The target is a putative pre-16S rRNA nuclease from Alphaproteobacteria, and the sequence used here may be just one domain of it. The binding site is largely helical and mixes exposed nonpolar side chains with polar ones, bordered by loops and a short stretch of strand.

Target sequence: MPIFNLQDMKTRLKPGTRLVGLDVGDKTIGIAISDSGLTLASPVMTVMRKDWAQDLAAMAKVFKDRQVGGIIVGLPLNMDDSEGPRCTLTRKFANKFLADWKPMGFTREPPLAFEDERLSTFAAKDSLMEGTNLSRRKKEGVIDMLAATHILQGAIKKMP

Starting design, a minibinder of 63 residues: QDEDEDEDRELLILIARFFVALFRENGGSRELYRIALKFFKKYNKDLKEEDFTKTFLEVLKKQ

Structure prediction before any mutation:
């Protein structure tokens, strides 16, 4: 079963490959990438979601170009630790992702872990967006990539 | 005209605030700053690198 705790991700990862961080939303997928040493995360792009085949193709290009070997997905828990509808959608995404891993350019089934995105000092996207006058489209693209970067960096920080 | 400049400035501040927070959470590093700068330049080609650096340092000082 390819869903692991963060603590196990480094041992499950094919050596020399990178981690990708995903911020999965209804209309967008924010993407961030690690270095091969698994120390720092950086933003890559935001996929504007259409249908699964197109979303998969966009992600697959990143995974192939960047030698990605493992996946970190943000899990939007409620503040009381409960899971709401957004977590259900996130888990559905993860299961569909793992069901369709082969066309994404992995040589073997990639390990996947969830990162709790609630508890960082920067975790609240709403807090970041407050007081800005940016157009909605510009905000969404940038915010999603930055959120994915924060998710991935937080996961890396927790890995032994 | 003025709206575009306001949006660019707000985007600059947004990116700087994000990376300052990330910088503080991760012990600060030259590499993390270079990632921030590279992202800024790629996303905002019309804004000057010096403006990002000035804003980054101002945000870092106030925290």
């Amino acid at each position: 079963m390819p869903i692991f705790n963060l603590q196990d991700m480094k041992t499950r990862l094919k050596p020399g490959t990178r981690l990708v961080g995903l911020d999965v939303g209804d209309k967008t997928i924010g993407i961030a990438i690690s270095d091969s040493g698994l120390t720092l995360a950086s933003p890559v792009m935001t996929v504007m979601r259409k249908d699964w085949a197109q979303d998969l193709a966009a992600m697959a290009k990143v995974f192939k170009d960047r030698q990605v070997g493992g996946i970190i997905v943000g899990l939007p828990l409620n503040m009381d630790d409960s899971e709401g509808p957004r977590c259900t959608l996130t888990r559905k995404f993860a299961n569909k992702f793992l069901a369709d891993w082969k066309p994404m350019g992995f040589t073997r089934e990639p390990p996947l872990a969830f990162e709790d995105e609630r508890l960082s000092t920067f975790a609240a996207k709403d807090s970041l967006m407050e007081g800005t006058n940016l157009s909605r489209r510009k905000k969404e693209g940038v915010i999603d990539m930055l959120a994915a970067t924060h998710i991935l960096q937080g996961a890396i920080k927790k890995m032994p | 005209q003025d709206e575009d400049e306001d949006e660019d400035r707000e985007l600059l501040i947004l990116i700087a605030r994000f990376f300052v927070a990330l910088f503080r959470e991760n012990g600060g590093s030259r590499e993390l700053y270079r990632i921030a700068l590279k992202f800024f330049k790629k996303y905002n080609k019309d804004l000057k690198e010096e403006d990002f650096t000035k804003t980054f340092l101002e945000v870092l000082k106030k925290q």

The binder's first helix runs along the target from the loop around Leu134, past Leu146 and His150, to Lys157. Its second helix faces target Leu40, Pro43 and Met145. Each trial alters the parent, meaning the best design so far, and is compared with it. All structures and outcomes here are computed, and none has been measured.

Trial 1 makes the change p.Phe39Tyr, and the predicted outcome is a large loss of affinity. In the parent, Phe39 of the second helix rests on target Pro43, Met145 and Leu146. The variant cannot be placed on the target with confidence. Tyrosine adds only a hydroxyl group, which suggests that this nonpolar patch has no room or hydrogen-bond partner for it. The parent is kept.

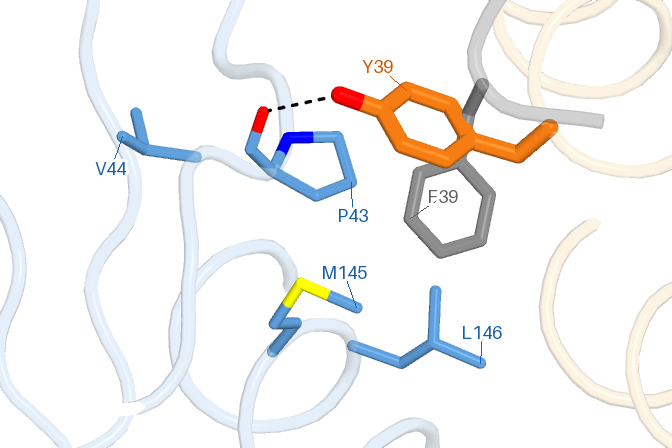
The change p.Phe39Tyr near target Pro43, Met145 and Leu146, with the old side chain in gray, the new one in orange and target residues in blue. Here and below, any dashes link polar atoms that lie close in one sampled model; some don't hold up in repeat predictions, and the text doesn't count them.

Trial 2 combines p.Asp8Ser, p.Leu22Ala and p.Glu25Pro, and modelled binding gets much worse. In the parent's first helix, Asp8 forms a salt bridge with target Lys138, Leu22 lies against Gln153, and Glu25 hydrogen-bonds to Thr121 and His150 and, through its backbone, to Lys157. No reliable binding position emerges for the variant, which is dropped. Lost charge, lost bulk and a helix-disrupting proline could each contribute.

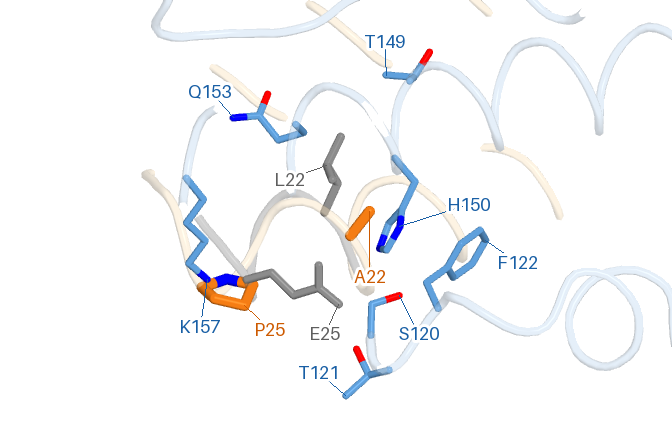
The changes p.Leu22Ala and p.Glu25Pro, laid onto the parent's pose, near target Thr121, His150, Gln153 and Lys157.

Trial 3 pairs p.Phe18Leu with p.Glu25Ser, giving an interface predicted to be far poorer than the parent's. Binder Phe18 normally covers target Leu146, Thr149 and His150. Leucine offers less surface, and serine is probably too short for the side-chain hydrogen bonds of Glu25. The variant's placement is uncertain, and the two effects cannot be separated here. Neither change is kept.

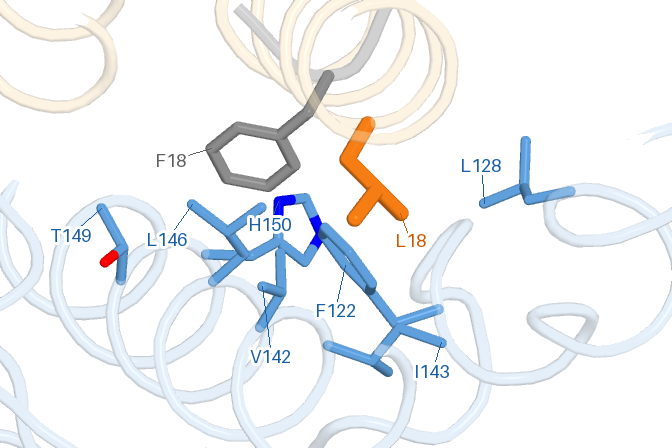
The change p.Phe18Leu near target Leu146, Thr149 and His150.

For trial 4, p.Glu10Asp with p.Glu25Asp, the prediction is essentially unchanged affinity. Asp10 still touches target Thr132 and Leu134 and bonds to the Asn133 backbone, though it no longer packs against Asn133. Asp25 loses the bonds to Thr121 and His150 but keeps the backbone bond to Lys157, while binder Arg17 gains a bond to the Leu128 backbone. The side-chain bonds of Glu25 thus seem dispensable, or are compensated. The parent stays.

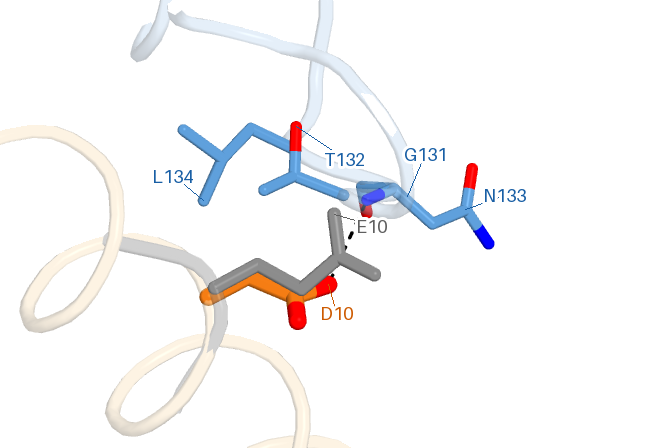
The change p.Glu10Asp beside target Thr132, Asn133 and Leu134.

With p.Tyr43Gln in trial 5, predicted binding improves. Tyr43, in the second helix, lies on target Val142 and Met145, whereas glutamine only grazes them, and binder Leu32 also loses touch with Leu40. These contacts do not explain the gain, although a smaller, flexible side chain may let the helix settle more comfortably. This variant becomes the parent.

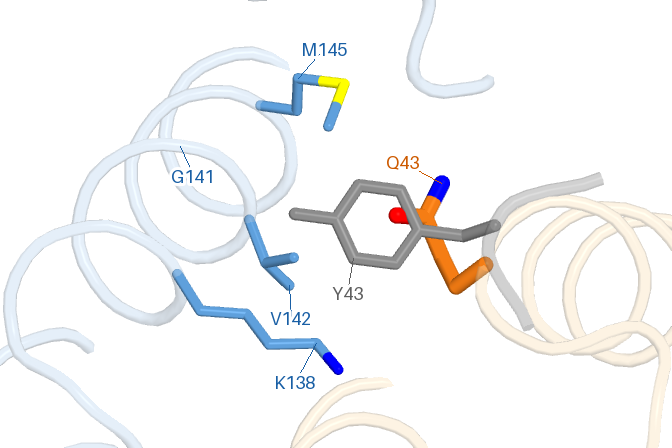
The change p.Tyr43Gln near target Lys138, Val142 and Met145.

Trial 6 introduces p.Glu7Leu, and the modelled interface is about as good as the parent's. Both side chains lean on target Leu134 from the start of the first helix. A nonpolar partner might seem preferable for a leucine, but the carbon stretch of glutamate apparently serves equally well. Glu7 is retained.

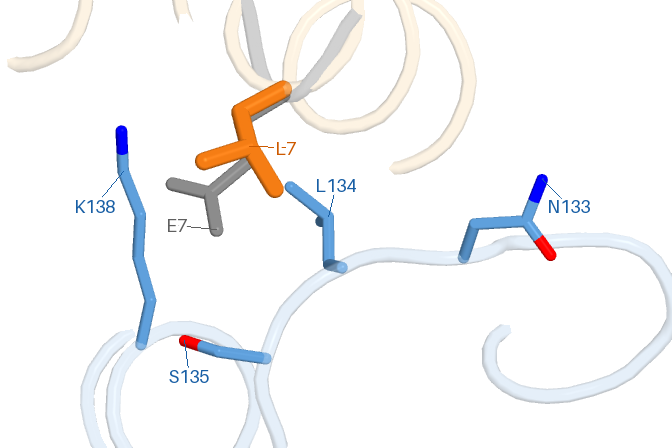
The change p.Glu7Leu beside target Leu134.

For p.Phe18Asp, in trial 7, the computed outcome is a steep loss of affinity. The parent's ring touches target Leu128, Leu146, Thr149 and His150, while the variant finds no dependable pose. Aspartate removes the broad nonpolar face and would put a charge against two leucines, where shedding its water is probably costly. Phe18 stays.

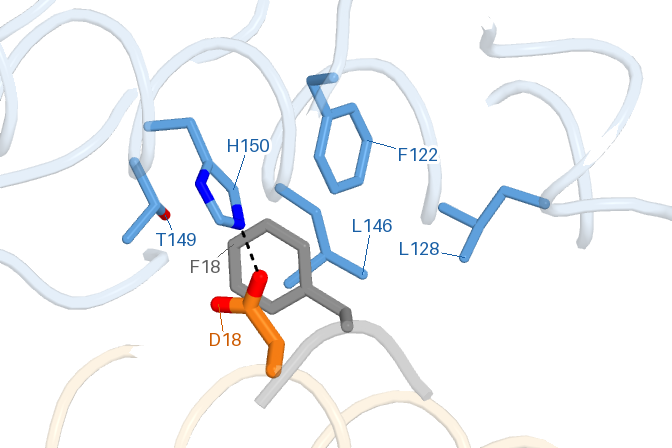
The change p.Phe18Asp among target Leu128, Leu146, Thr149 and His150.

Trial 8 brings together p.Ser29Asn and p.Lys42Glu, and binding is predicted to get better. Ser29, in the loop between the first two helices, has no lasting contact, but the larger asparagine reaches target Leu40, and binder Leu32 regains its contact there. Lys42 only brushes target Val44, and Glu42 makes no consistent contact. Better coverage of Leu40 is a plausible cause, though the charge reversal may also matter. Both changes are carried forward.

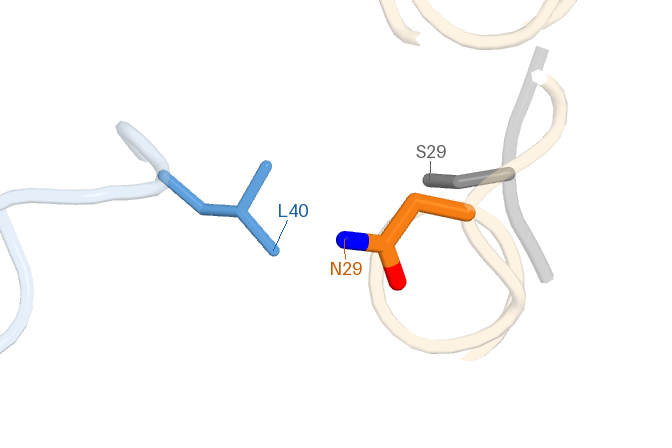
The change p.Ser29Asn beside target Leu40.

In trial 9, p.Leu22His yields an interface expected to be much worse than the parent's. Leu22 packs against target His150 and Gln153. Histidine keeps Gln153 and bonds to the Ala41 backbone, but leaves His150. Elsewhere, binder Glu7 gains a bond to Ser135, while Phe19 loses Leu146 and Glu31 loses Leu40. The polar ring appears to disturb packing that the new hydrogen bonds cannot replace, so Leu22 remains.

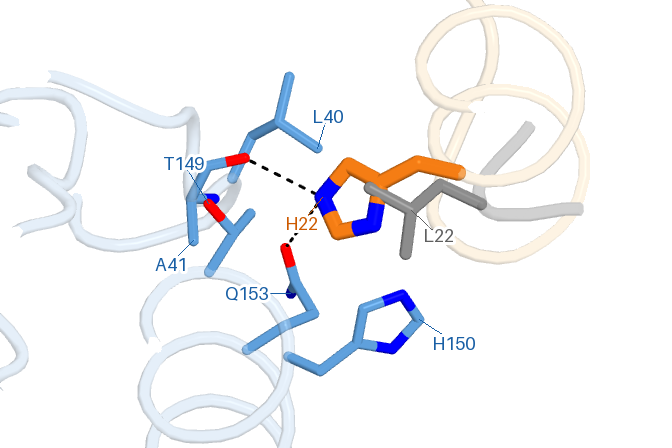
The change p.Leu22His near target Ala41, His150 and Gln153.

Trial 10 makes the change p.Glu31Gly, with a predicted gain of affinity. Glu31, early in the second helix, sits against target Leu40, which glycine scarcely reaches. Less contact does not itself account for the gain, but removing a charged group from beside a leucine may help. The variant is the new parent.

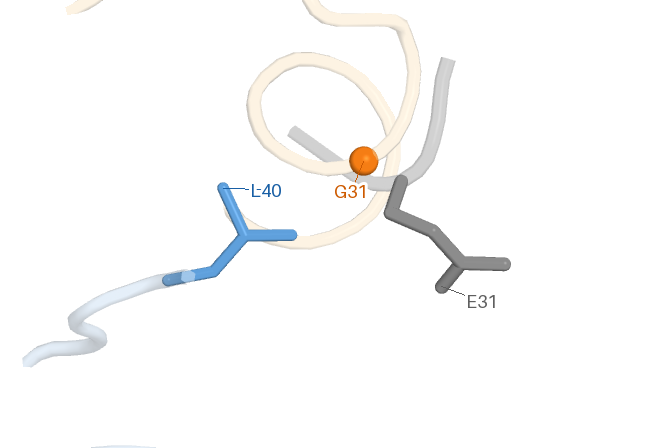
The change p.Glu31Gly beside target Leu40.

When trial 11 applies p.Leu32Ala, p.Lys48Pro and p.Leu57Arg, modelled binding weakens sharply. Alanine gives up the contact of Leu32 with target Leu40. Binder Leu14 also loses Ile143, and Glu25 loses its bonds to His150 and Lys157. Position 48, in a loop, and position 57, in the third helix, have no regular target contact before or after, but proline or arginine there could unsettle the binder's fold. No single change can be blamed, and all are discarded.

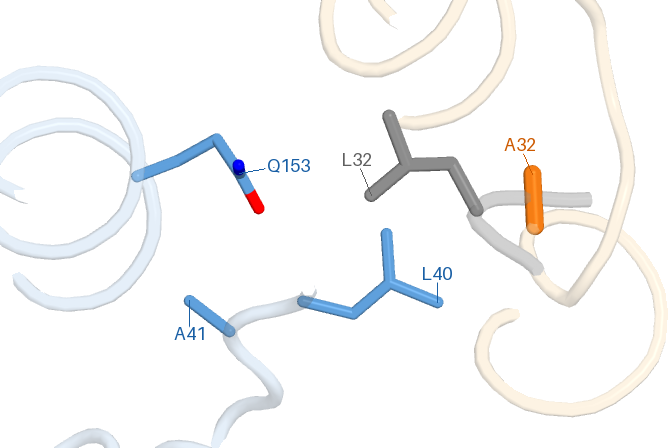
The change p.Leu32Ala near target Leu40, Ala41 and Gln153.

Trial 12 tests p.Phe18Leu alone, and the predicted interface is far inferior to the parent's. Phenylalanine here spans target Phe122, Leu146, Thr149 and His150, whereas leucine reaches only Phe122 and Leu146. Together with the aspartate result, this suggests that the position needs the ring's breadth as well as its nonpolar character. The parent is kept.

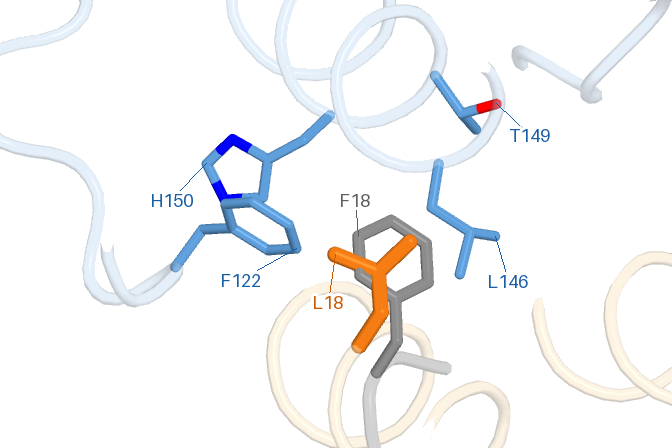
The change p.Phe18Leu among target Phe122, Leu146, Thr149 and His150.

For trial 13, which combines p.Arg17Thr, p.Arg24Leu and p.Lys48Ser, the prediction is a gain of affinity. Arg17, in the first helix, only skims target Leu128, and Thr17 has no persistent contact. Positions 24 and 48 have none in either form. The contacts offer no explanation, although all three changes remove positive charge, which might ease the approach to a site bearing lysines. The three pass together into the parent.

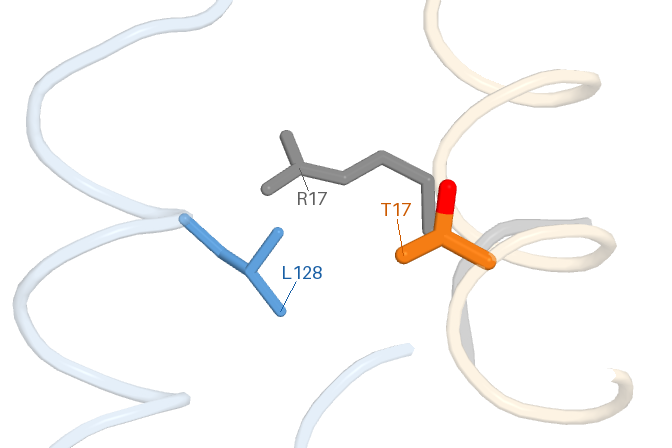
The change p.Arg17Thr near target Leu128.

With p.Leu14Ile, p.Asn26Thr and p.Glu42Ala in trial 14, predicted binding gets worse. Leu14 packs on target Leu128 and Val142, but isoleucine meets Leu134 instead, as binder Glu10 now also does. Thr26 keeps the contact of Asn26 with Gln153, and position 42 stays off the target. Isoleucine branches closer to the backbone and may fit less well, though its effect is not isolated. The variant is set aside.

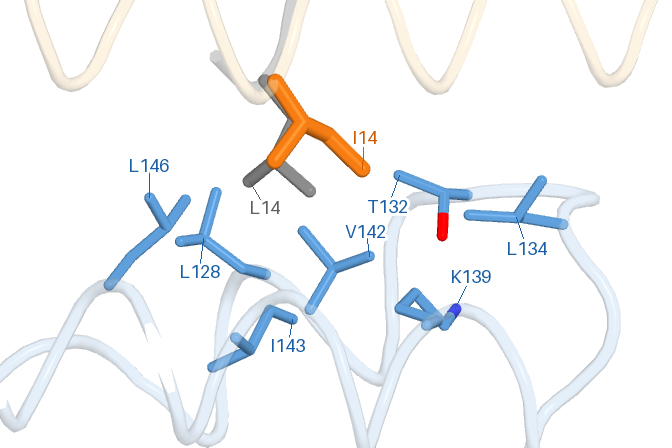
The change p.Leu14Ile near target Leu128, Leu134 and Val142.

Trial 15 combines p.Leu22Met, p.Arg34Asp and p.Ala36Gly, and the computed interface is roughly equal to the parent's. Leu22 touches target Gln153, and the longer methionine adds Thr149 and His150. Positions 34 and 36, in the second helix, make no sustained contact before or after. Either the wider packing adds little or another change offsets it, perhaps glycine loosening the helix. The parent stands.

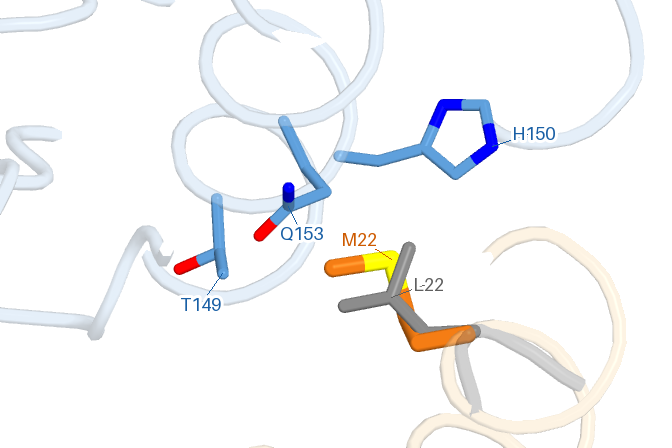
The change p.Leu22Met near target Thr149, His150 and Gln153.

For p.Leu22Met with p.Asn44Ile, in trial 16, the predicted outcome is a loss of affinity. Met22 again extends the contact from target Gln153 to Thr149 and His150, and binder Glu25 gains a bond to Thr121. However, Leu14 loses Leu128 and Asn29 loses Leu40. Loop position 44 does not engage the target in either form, but isoleucine may reshape that loop. Since methionine is tolerated in trial 15, it may not be the cause. Neither change is adopted.

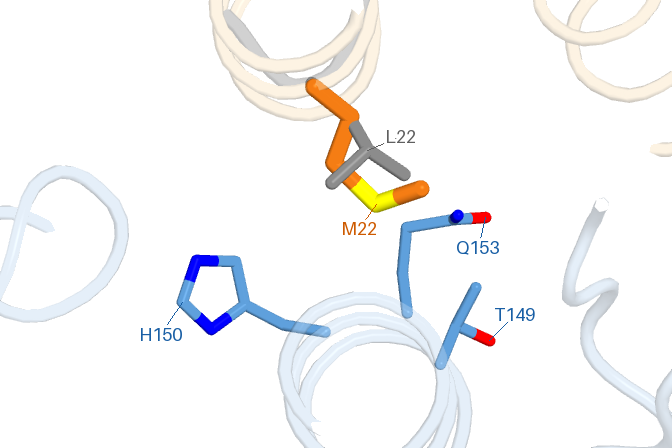
The change p.Leu22Met beside target Thr149, His150 and Gln153.

Trial 17 joins p.Glu25Asp, p.Leu32Lys and p.Phe39Arg, and modelled binding gets far worse. In the parent, Glu25 bonds to target His150 and Lys157, Leu32 covers Leu40, and Phe39 rests on Pro43, Val142, Met145 and Leu146. The variant has no credible pose and is dropped. Asp25 is tolerated in trial 4, so the likelier causes are the two positive charges placed against nonpolar surface.

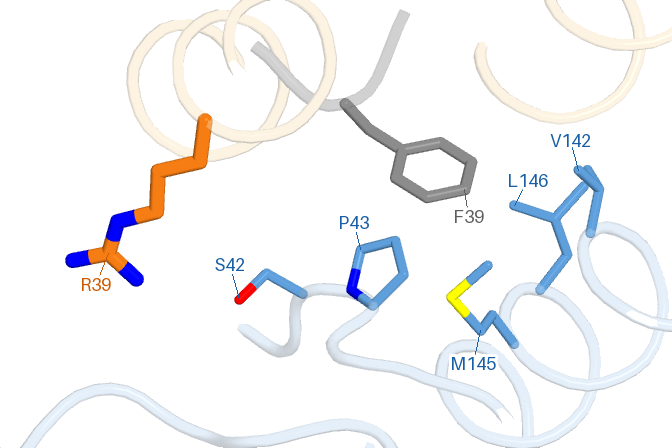
The change p.Phe39Arg, laid onto the parent's pose, near target Pro43, Val142, Met145 and Leu146.

The best design overall is the one from trial 13, carrying p.Arg17Thr, p.Arg24Leu, p.Ser29Asn, p.Glu31Gly, p.Lys42Glu, p.Tyr43Gln and p.Lys48Ser. It is predicted to bind far better than the starting design, and its interface is modelled with confidence.

Final design: QDEDEDEDRELLILIATFFVALFLENGGNRGLYRIALKFFKEQNKDLSEEDFTKTFLEVLKKQ

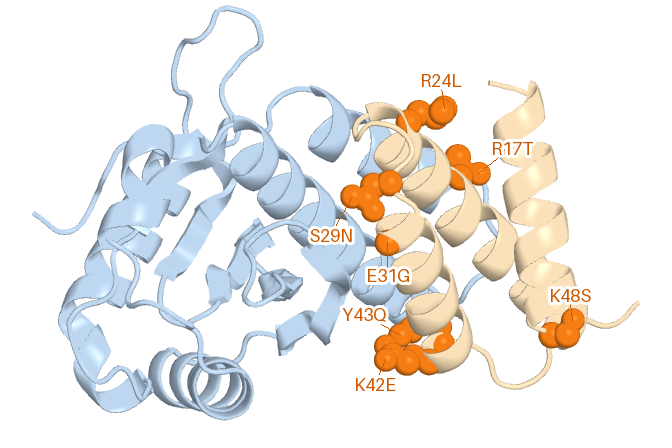
The whole final complex, with the target in pale blue, the binder in pale orange and side chains that differ from the start as orange spheres.

Against this target, the predictions favor a binder anchored by two phenylalanines: Phe18 over target Leu146, Thr149 and His150, and Phe39 over Pro43, Val142, Met145 and Leu146. Leucine suits position 22 beside Gln153, where methionine may also serve. Leucines at 14 and 32 seem worth keeping, although they are altered only alongside other changes. Binder Leu11, Phe19 and Ile35 complete the nonpolar face but are untested.

The edges of the interface appear to suit polar or small residues. Glutamate or aspartate serves at positions 10 and 25, bonding to the target's Asn133 backbone and to Lys157, respectively. Around target Leu40, the predictions favor glycine at 31 and possibly asparagine at 29. At 43 they prefer glutamine to tyrosine, and in the final model its backbone bonds to target Lys138. Fewer positive charges on the binder may also help. The predictions argue against shrinking or charging the ring at 18, adding a hydroxyl or probably a charge at 39, and trading the nonpolar packing at 22 for histidine's hydrogen bond.